# Shaping an antibody interface against TonB

We begin with an antibody Fv whose light-chain CDR3 lies against the target's strands, with light-chain CDR1 beside a helix and the heavy-chain loops reaching mostly toward nearby loops. The target is the energy transducer TonB from Alphaproteobacteria. Every structure and every effect on binding here is computed rather than measured.

The target: AQQAAQASAPAAPTARRGAADGLDVSAPPGASRNYAAKVRSWLYAHKIYPRRARMRHEEGRVQVRFVIDRAGVLIEGVIIQGSGNGALDEEAAAMMRRASPFPKAPGDVPGERIEFVAPIEFILPV

Our starting design: VH: QVQLVQSGAEVKKPGASVKVSCKASGYISRRHHLHWVRQAPGQGLEWMGETNFGSGSTTYNEKFKGKATMTRDTSTSTAYMELSSLRSEDTAVYYCTIYTLRLRALIYWGQGTLVTVSS VL: DIVMTQTPLSLSVTPGQPASISCRSSQSLDLDDGNYYLEWYLQKPGQSPKLLIYKVSNRASGVPDRFSGSGSGTGFTLKISRVEAEDVGVYYCFQHLLYPFTFGGGTKLEIK

Folding the sequences together gives this model.
């Protein structure tokens, strides 16, 4: 679990490494699912398939954890499970930074900091 | 099409180790991920981890970190899983299976390898 | 971890009658990205598991059209419109949205 490139932030608050436990727990039912979906869609719209990986037909899956404030500003982003491909892992980290700021948290989503865990898949068409 | 052939059944004493092999025939590429799934007697299926066949990178279910070591040899198209410090609760059938990104599913399965740990 | 809960634990069905198996996840499996992270597998007696349904509702190659899958969010269903003798076995749902990937506990189907 320590082989992925990681930011300097440890797994301190409530989330555990490799767990999906935090994503839907931080917000009310229904409202949090809508916001979580919006945040993930926003993140995925910022994905760029690295040119070198595309040319080599390299595919993979990265699992990330990120924390935003209520204005959608990225506080922390880490790779919790890397793909085994440096270019793909670097893009996962970069896309989290590019996506900041994310959509603002609605009033019915509680907390000053909101945590998300998401897969990022790099798959090429046939 | 891909066929997965696993090594034969093993009987081991507690404290020993075992290495299960899974040989792929047919086309294997860097796009294939090989997964290991266990099934204890009378129990359901449990995902143990996966190995990217191209890179050799492995993602483990945390439950099996330190117990299982997953590797592969691209020259023989064979994946391996070694279980260490065997205990009676490690008795199970161990399956290898291949994930295809196109279907997003575990489509090719080995026949399973029974590992029995008894004193 | 995403917990997958299947109901019922077992079914005993008269041939020709329908069957329905439920799977609920502890977290939503919807990412609204056009991808779906829920499959169904059948393990016939003495055999390895075999893919039945991928992406919630798509039948794998060779799977009869009496099998159908549906669902979204946290709730998913496998239906068999008319159960046949060859359908005997244990059915598992499986999620691969987040690590660790997890199976449901299984539903045993038997012929009455």
């Amino acid at each position: 679990a320590q082989q992925a490139a990681q930011a300097s932030a440890p797994a301190a608050p409530t989330a555990r490494r490799g767990a999906a436990d935090g994503l839907d727990v931080s917000a009310p039912p229904g409202a949090s699912r809508n916001y979580a979906a919006k945040v993930r869609s926003w993140l995925y719209a910022h994905k760029i398939y690295p040119r070198r990986a595309r040319m080599r037909h390299e595919e993979g899956r990265v699992q990330v954890r990120f924390v935003i404030d209520r204005a959608g500003v990225l506080i922390e982003g880490v790779i919790i499970q890397g793909s085994g491909n440096g270019a793909l892992d670097e893009e996962a980290a970069a896309m989290m930074r590019r996506a900041s700021p994310f959509p603002k948290a609605p009033g019915d989503v509680p907390g000053e900091r909101i945590e998300f865990v998401a897969p990022i898949e790099f798959i090429l068409p046939v | 099409q891909v066929q997965l052939v696993q090594s034969g059944a093993e009987v081991k004493k507690p404290g020993a180790s075992v290495k299960v092999s899974c040989k792929a025939s047919g086309y294997i590429s860097r796009r294939h991920h090989l997964h290991w799934v266990r099934q204890a007697p009378g129990q359901g299926l449990e995902w143990m981890g996966e190995t990217n066949f191209g890179s050799g990178s492995t993602t483990y279910n945390e439950k099996f970190k330190g117990k299982a070591t997953m590797t592969r040899d691209t020259s023989t198209s064979t994946a391996y899983m070694e279980l260490s410090s065997l205990r009676s609760e490690d008795t199970a059938v161990y399956y290898c299976t291949i994930y295809t990104l196109r279907l997003r599913a575990l489509i090719y399965w080995g026949q399973g390898t029974l590992v029995t740990v008894s004193s | 971890d995403i917990v997958m809960t299947q109901t019922p634990l077992s079914l005993s069905v008269t041939p020709g009658q329908p069957a329905s198996i439920s799977c609920r996840s502890s977290q939503s499996l919807d990412l609204d990205d056009g991808n779906y992270y829920l499959e169904w597998y059948l393990q016939k007696p003495g055999q390895s598991p075999k893919l039945l349904i991928y992406k919630v509702s798509n039948r794998a190659s060779g799977v009869p059209d009496r099998f159908s899958g549906s669902g979204s969010g946290t709730g998913f269903t496998l239906k068999i419109s008319r159960v046949e003798a060859e359908d005997v076995g244990v059915y598992y749902c499986f999620q691969h949205l987040l690590y660790p990937f997890t199976f449901g506990g299984g539903t045993k189907l038997e012929i009455k």

Numbering runs sequentially along each chain, without an antibody scheme. Light-chain Leu97, Leu98, Tyr99 and Phe101 cover a patch around target Arg61, Gln63 and Pro119. Heavy-chain Arg31 and Arg104 form salt bridges with target Glu59 and Glu121, respectively. Each step mutates the working design, meaning the best so far, and is judged against it.

## Light-chain CDR3 and heavy-chain CDR2

We first take light-chain proline 100 to lysine. The proline has no lasting contact with TonB. Predicted affinity decreases sharply, and the antibody can no longer be placed reliably, so we keep proline. Its ring restricts the backbone and may hold the neighbouring residues in position.

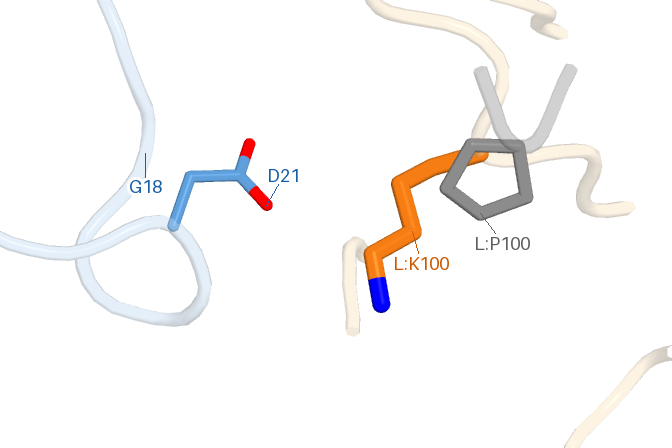
Light-chain proline 100 to lysine near target Gly18 and Asp21, with the old side chain gray, the new one orange and target residues blue. Throughout, dashed lines are the polar contacts of just the one model drawn; a bond that most other predictions lack is treated as absent in the text.

Now try the opposite charge at this same noncontacting position: light-chain proline 100 to glutamate. This is a far poorer predicted binder, again with no dependable pose, and proline stays. Since both charges fare alike, the likely problem is losing the proline itself.

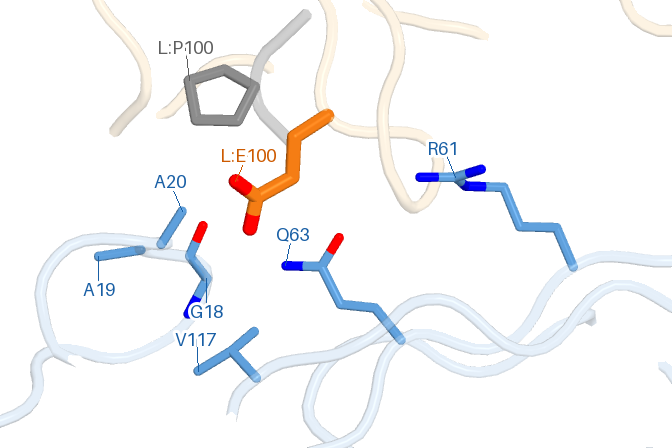
Light-chain proline 100 to glutamate, laid onto the earlier design's pose, with target residues including Arg61, Gln63 and Val117.

Over in CDR2, we change heavy-chain serine 57 to isoleucine. The serine just grazes target Ser83 and Gly84. Predicted binding is reduced, and we keep serine. Isoleucine rests against Gly84 and the antibody shifts, perhaps because a side chain branched so near the backbone fits this loop awkwardly.

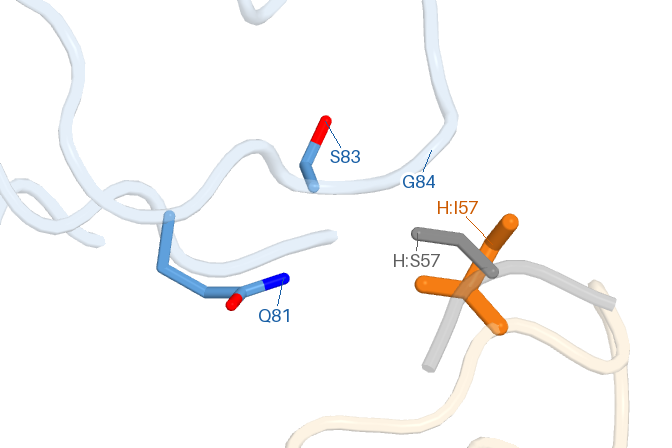
Heavy-chain serine 57 to isoleucine, with target Gln81, Ser83 and Gly84.

Next is light-chain leucine 98 to threonine. The leucine nestles against target Gln63, Val117 and Ala118. The modelled interface deteriorates badly, so leucine stays. There is no trustworthy pose to inspect, but shorter, more polar threonine probably cannot reproduce leucine's fit on these strands.

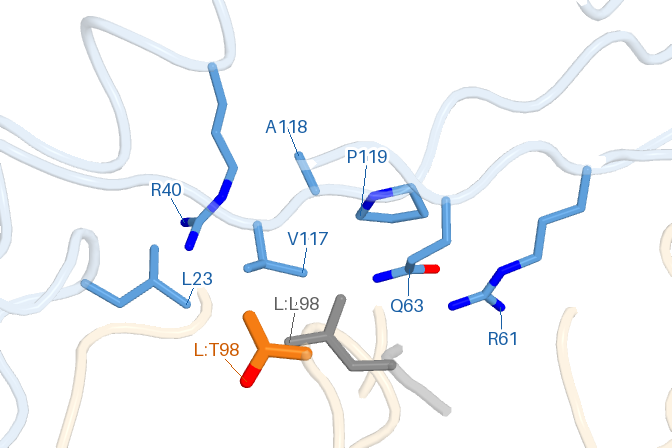
Light-chain leucine 98 to threonine, with target residues including Gln63, Val117 and Ala118.

Next door, we take light-chain tyrosine 99 to arginine. The tyrosine lies against target Arg61, Gln63 and Gln81, and its backbone hydrogen-bonds to Gln63. The mutation is predicted to impair binding and is dropped. In a shifted pose, arginine keeps the backbone bond and the Gln81 contact, but brings positive charge close to Arg61. We seem to have traded aromatic packing for repulsion.

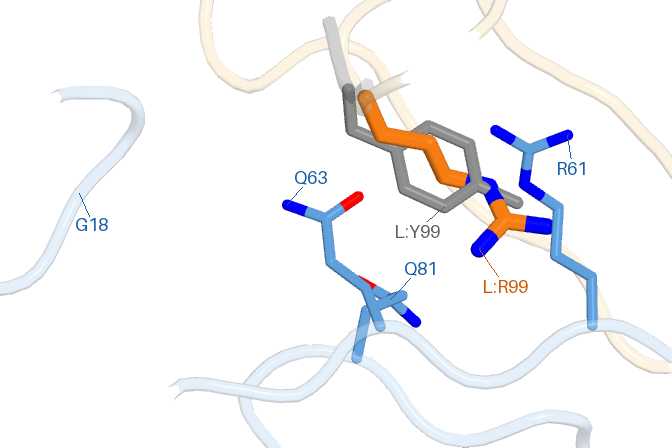
Light-chain tyrosine 99 to arginine, with target Arg61, Gln63 and Gln81.

Consider light-chain leucine 97 to phenylalanine. This leucine touches target Pro119 and makes a backbone hydrogen bond to Arg61. Predicted affinity increases, and Phe97 enters the working design. Both interactions persist, although light-chain Leu31 loses contact with target Arg40. Aromatic rings often sit well against proline, which may explain the gain; the contacts alone do not.

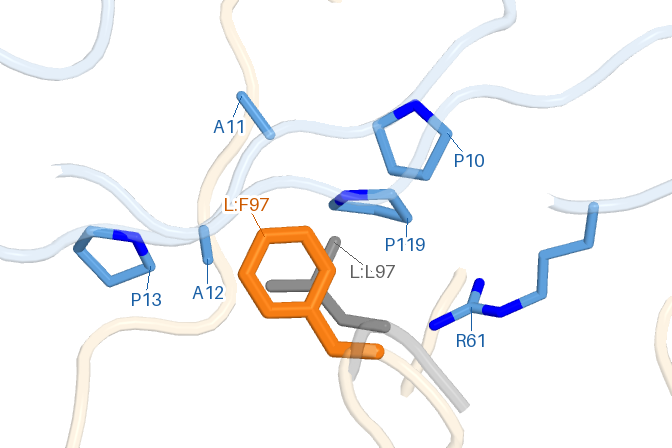
Light-chain leucine 97 to phenylalanine, with target residues including Arg61 and Pro119.

## Light-chain CDR1

Here we change light-chain aspartate 30 to asparagine, removing a charge that has no regular partner on TonB. Predicted binding is essentially unchanged, and we retain aspartate. The pose moves, but asparagine finds no partner either, suggesting that this negative charge is dispensable.

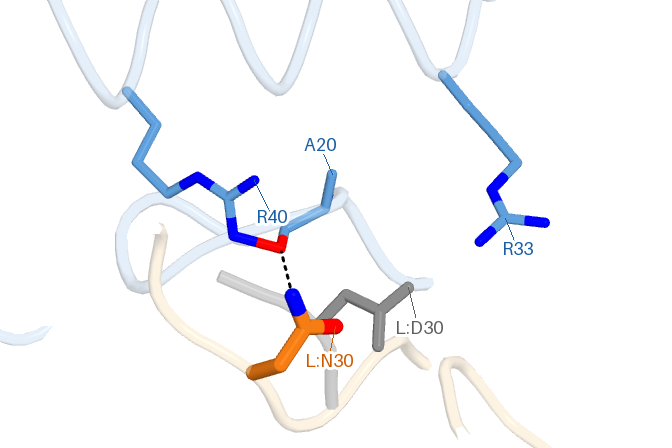
Light-chain aspartate 30 to asparagine, with target Ala20, Arg33 and Arg40.

What about light-chain tyrosine 36 to lysine? This tyrosine also lacks a consistent target contact. Predicted affinity stays about level, so the working design stands. Lysine remains unengaged. As the antibody resettles, light-chain Leu31 regains target Arg40 while heavy-chain Leu101 leaves target Gly60, changes that may offset each other.

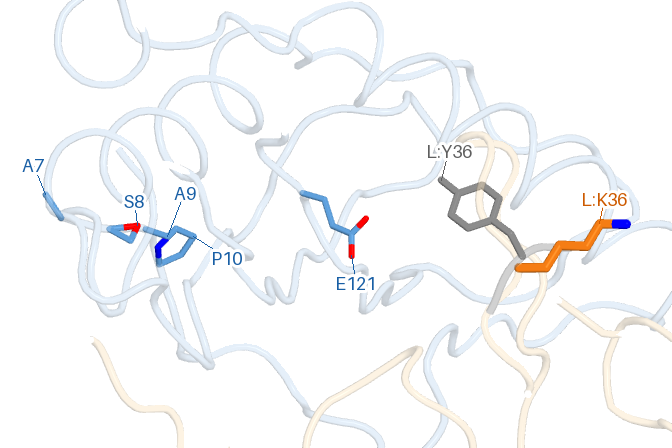
Light-chain tyrosine 36 to lysine, with target residues including Pro10 and Glu121.

## Heavy-chain loops and their light-chain neighbours

This step pairs heavy-chain arginine 104 to tyrosine with light-chain phenylalanine 101 to leucine, each in its chain's CDR3. The arginine forms a salt bridge with target Glu121, and the phenylalanine leans on target Arg61. Predicted binding is greatly reduced, and neither mutation is kept. In the altered pose, tyrosine hydrogen-bonds to Glu121 and touches both it and Ile123, while leucine has no stable contact. Losing the salt bridge, the aromatic contact or both could be responsible.

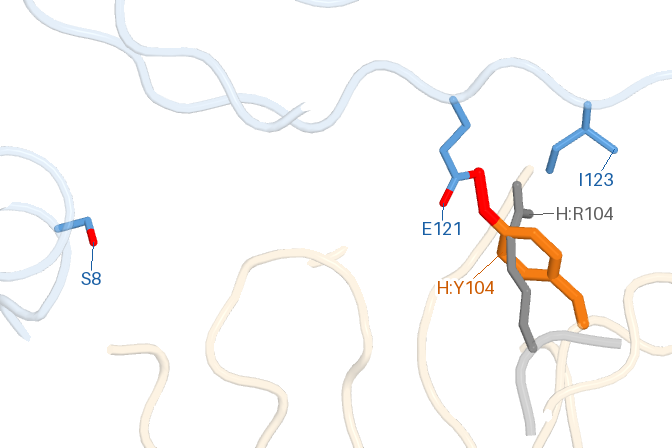
Heavy-chain arginine 104 to tyrosine, with target Ser8, Glu121 and Ile123.

We return to the glancing contact with target Ser83 and Gly84, taking heavy-chain serine 57 to leucine. The variant is a comparable predicted binder, and serine stays. Leucine lies against both residues as the pose adjusts. It seems better tolerated than isoleucine was in the starting design, but neither suggests a reward for hydrophobic bulk here.

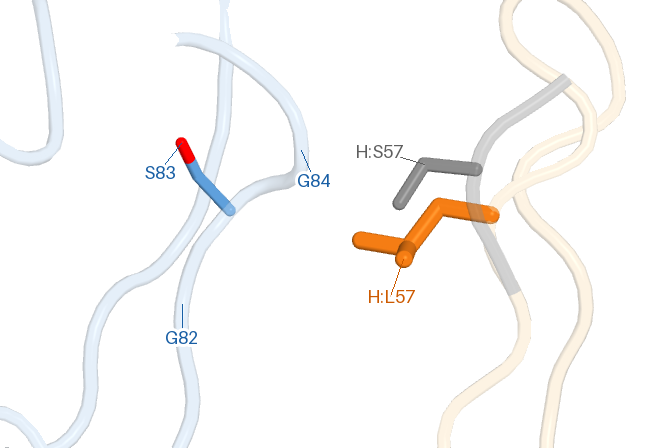
Heavy-chain serine 57 to leucine, with target Gly82, Ser83 and Gly84.

## The light chain near target Arg61 and Arg33

Now we mutate light-chain tyrosine 99 to lysine, replacing the ring that meets target Arg61, Gln63 and Gln81. Predicted affinity decreases steeply, and we keep tyrosine. Lysine preserves the backbone bond to Gln63 and the Gln81 contact, and the shifted pose returns light-chain Leu31 to target Arg40. As with arginine, the likely cost is a positive charge beside Arg61 where a ring used to lie.

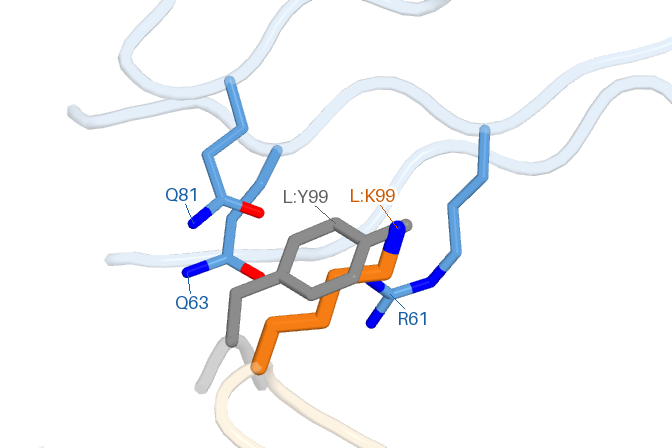
Light-chain tyrosine 99 to lysine, with target Arg61, Gln63 and Gln81.

Back in CDR1, we take light-chain aspartate 30 to lysine, at a position with no persistent target contact. The result is a poorer predicted binder, which we set aside. Lysine finds no partner, yet the antibody moves. Light-chain Leu31, Asp32 and Leu98 pick up target Glu121, Tyr44 and Pro119, respectively, while heavy-chain Leu101 loses target Gly60. Since neutral asparagine is tolerated, positive charge may be unwelcome near the helix bearing target Arg33 and Arg40.

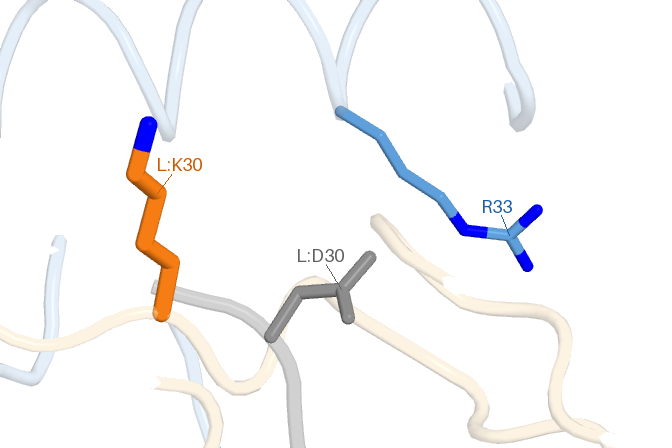
Light-chain aspartate 30 to lysine, with target Arg33.

## Light-chain CDR3 along the target's strands

Our next mutation is light-chain histidine 96 to threonine. The histidine only brushes target Arg61. The modelled interface improves, and Thr96 joins Phe97 in the working design. Threonine makes a backbone hydrogen bond to Arg61, and heavy-chain Arg104 now nestles against target Glu121. The smaller side chain may let the loop's backbone settle closer to the strand.

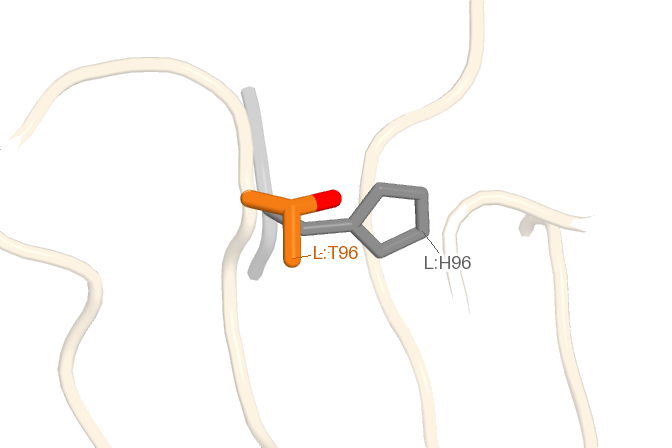
Light-chain histidine 96 to threonine, with no target residue close enough to draw.

Then comes light-chain leucine 98 to methionine, at the contact with target Gln63, Val117 and Ala118. This is predicted to impair binding severely, and leucine remains. The pose changes, and methionine holds only Val117. Taken with the threonine result, this suggests that the site needs leucine's particular shape as well as its hydrophobicity.

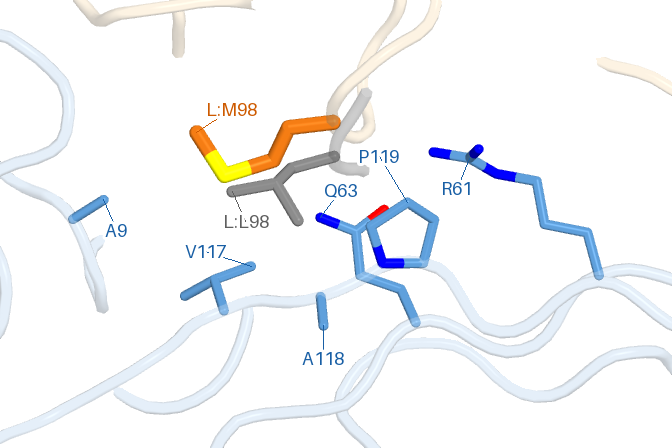
Light-chain leucine 98 to methionine, with target residues including Gln63, Val117 and Ala118.

We now combine light-chain leucine 98 to tyrosine with light-chain tyrosine 99 to valine. Together, the original residues cover target Arg61, Gln63, Gln81, Val117 and Ala118. The modelled interface deteriorates greatly, and we discard both mutations. The new tyrosine touches only target Ile80 and the valine only Gln81, with the backbone bond to Gln63 gone.

As the antibody shifts, light-chain Phe97 and Phe101 leave target Pro119 and Arg61, and heavy-chain Arg104 loses its packing against target Glu121. Heavy-chain His33 gains a hydrogen bond to the backbone of target Glu59, while heavy-chain Arg30 pairs with target Glu58 but nears the positive Arg56. The fit along the strands appears disrupted, though we cannot apportion the blame.

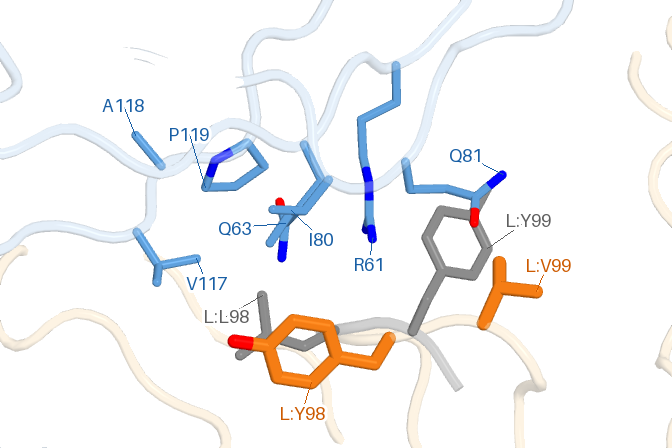
Light-chain leucine 98 to tyrosine and tyrosine 99 to valine, with target residues including Gln63, Ile80, Gln81 and Val117.

## The target's helix and the loop around Gly84

In CDR1, we change light-chain asparagine 35 to leucine. The asparagine makes faint contact with target Tyr44. Predicted binding is about unchanged, so asparagine stays. Leucine settles against Tyr44, the pose moves, and heavy-chain Arg30 gains a salt bridge with target Glu58. Notice that added contacts need not raise predicted affinity.

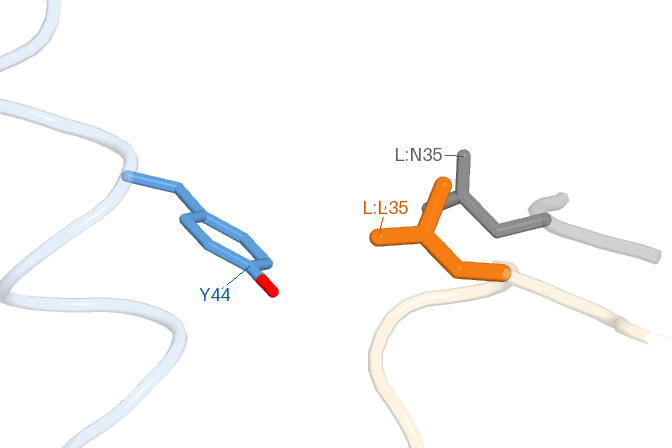
Light-chain asparagine 35 to leucine, with target Tyr44.

Now we pair heavy-chain serine 55 to asparagine, in CDR2, with light-chain serine 28 to aspartate, in CDR1. The heavy-chain serine skims target Gly84, and the light-chain serine hydrogen-bonds to target Arg33. Predicted binding is improved, and both mutations enter the working design.

Aspartate lies against Arg33 and forms a salt bridge with it, while asparagine lightly touches target Ser83, Gly84 and Asn85. Heavy-chain Arg30 and Arg31 also gain hydrogen bonds to the backbones of target Arg56 and Pro125, respectively. The new charge pair is a plausible explanation, but neither mutation is tested alone.

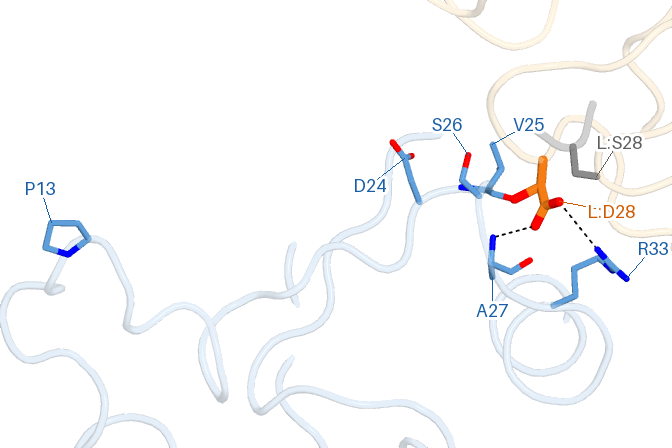
Light-chain serine 28 to aspartate, with target residues including Ser26, Ala27 and Arg33.

## The whole interface

The best design overall carries light-chain Asp28, Thr96 and Phe97 with heavy-chain Asn55. It is a far better predicted binder than our starting design, and its interface is modelled with confidence.

Its sequence: VH: QVQLVQSGAEVKKPGASVKVSCKASGYISRRHHLHWVRQAPGQGLEWMGETNFGNGSTTYNEKFKGKATMTRDTSTSTAYMELSSLRSEDTAVYYCTIYTLRLRALIYWGQGTLVTVSS VL: DIVMTQTPLSLSVTPGQPASISCRSSQDLDLDDGNYYLEWYLQKPGQSPKLLIYKVSNRASGVPDRFSGSGSGTGFTLKISRVEAEDVGVYYCFQTFLYPFTFGGGTKLEIK

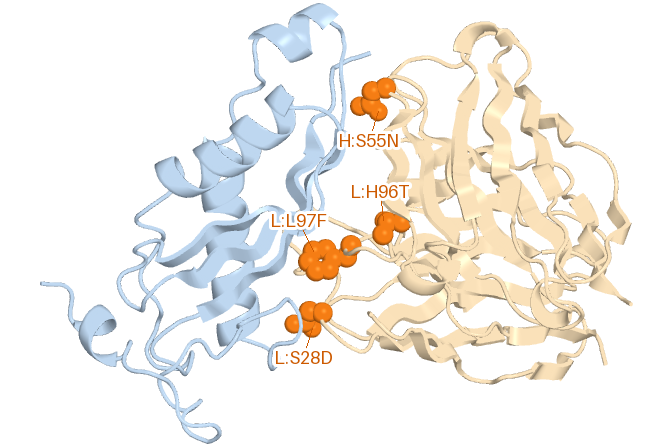
The final complex, with the target pale blue, the binder pale orange and side chains that differ from the start as orange spheres.

So what does TonB want from a binder? Along its strands, the predictions favor a light-chain CDR3 whose backbone hydrogen-bonds to target Arg61 and Gln63. That loop does best with small threonine at 96, aromatic phenylalanine at 97 against target Pro119, leucine at 98 against target Val117, tyrosine at 99 beside target Arg61, and proline at 100, probably for shape. The predictions also favor keeping light-chain Phe101 and heavy-chain Arg104, although we only change those together.

Around that core, the favored design matches charges. Light-chain Asp28 and Asp33 meet target Arg33 and Arg40, while heavy-chain Arg31 and Arg104 meet target Glu59 and Glu121. Light-chain Leu31 adds hydrophobic packing on the helix, as does heavy-chain Leu101 near target Ile123. We read these roles from the modelled complex, without separate tests.

The predictions argue against positive charge at light-chain 30 or 99 and against replacing light-chain Leu98 or Pro100, and they show no benefit from hydrophobic bulk at heavy-chain 57 or light-chain 35. What they favor is a close fit along the strands, with complementary charges on either side.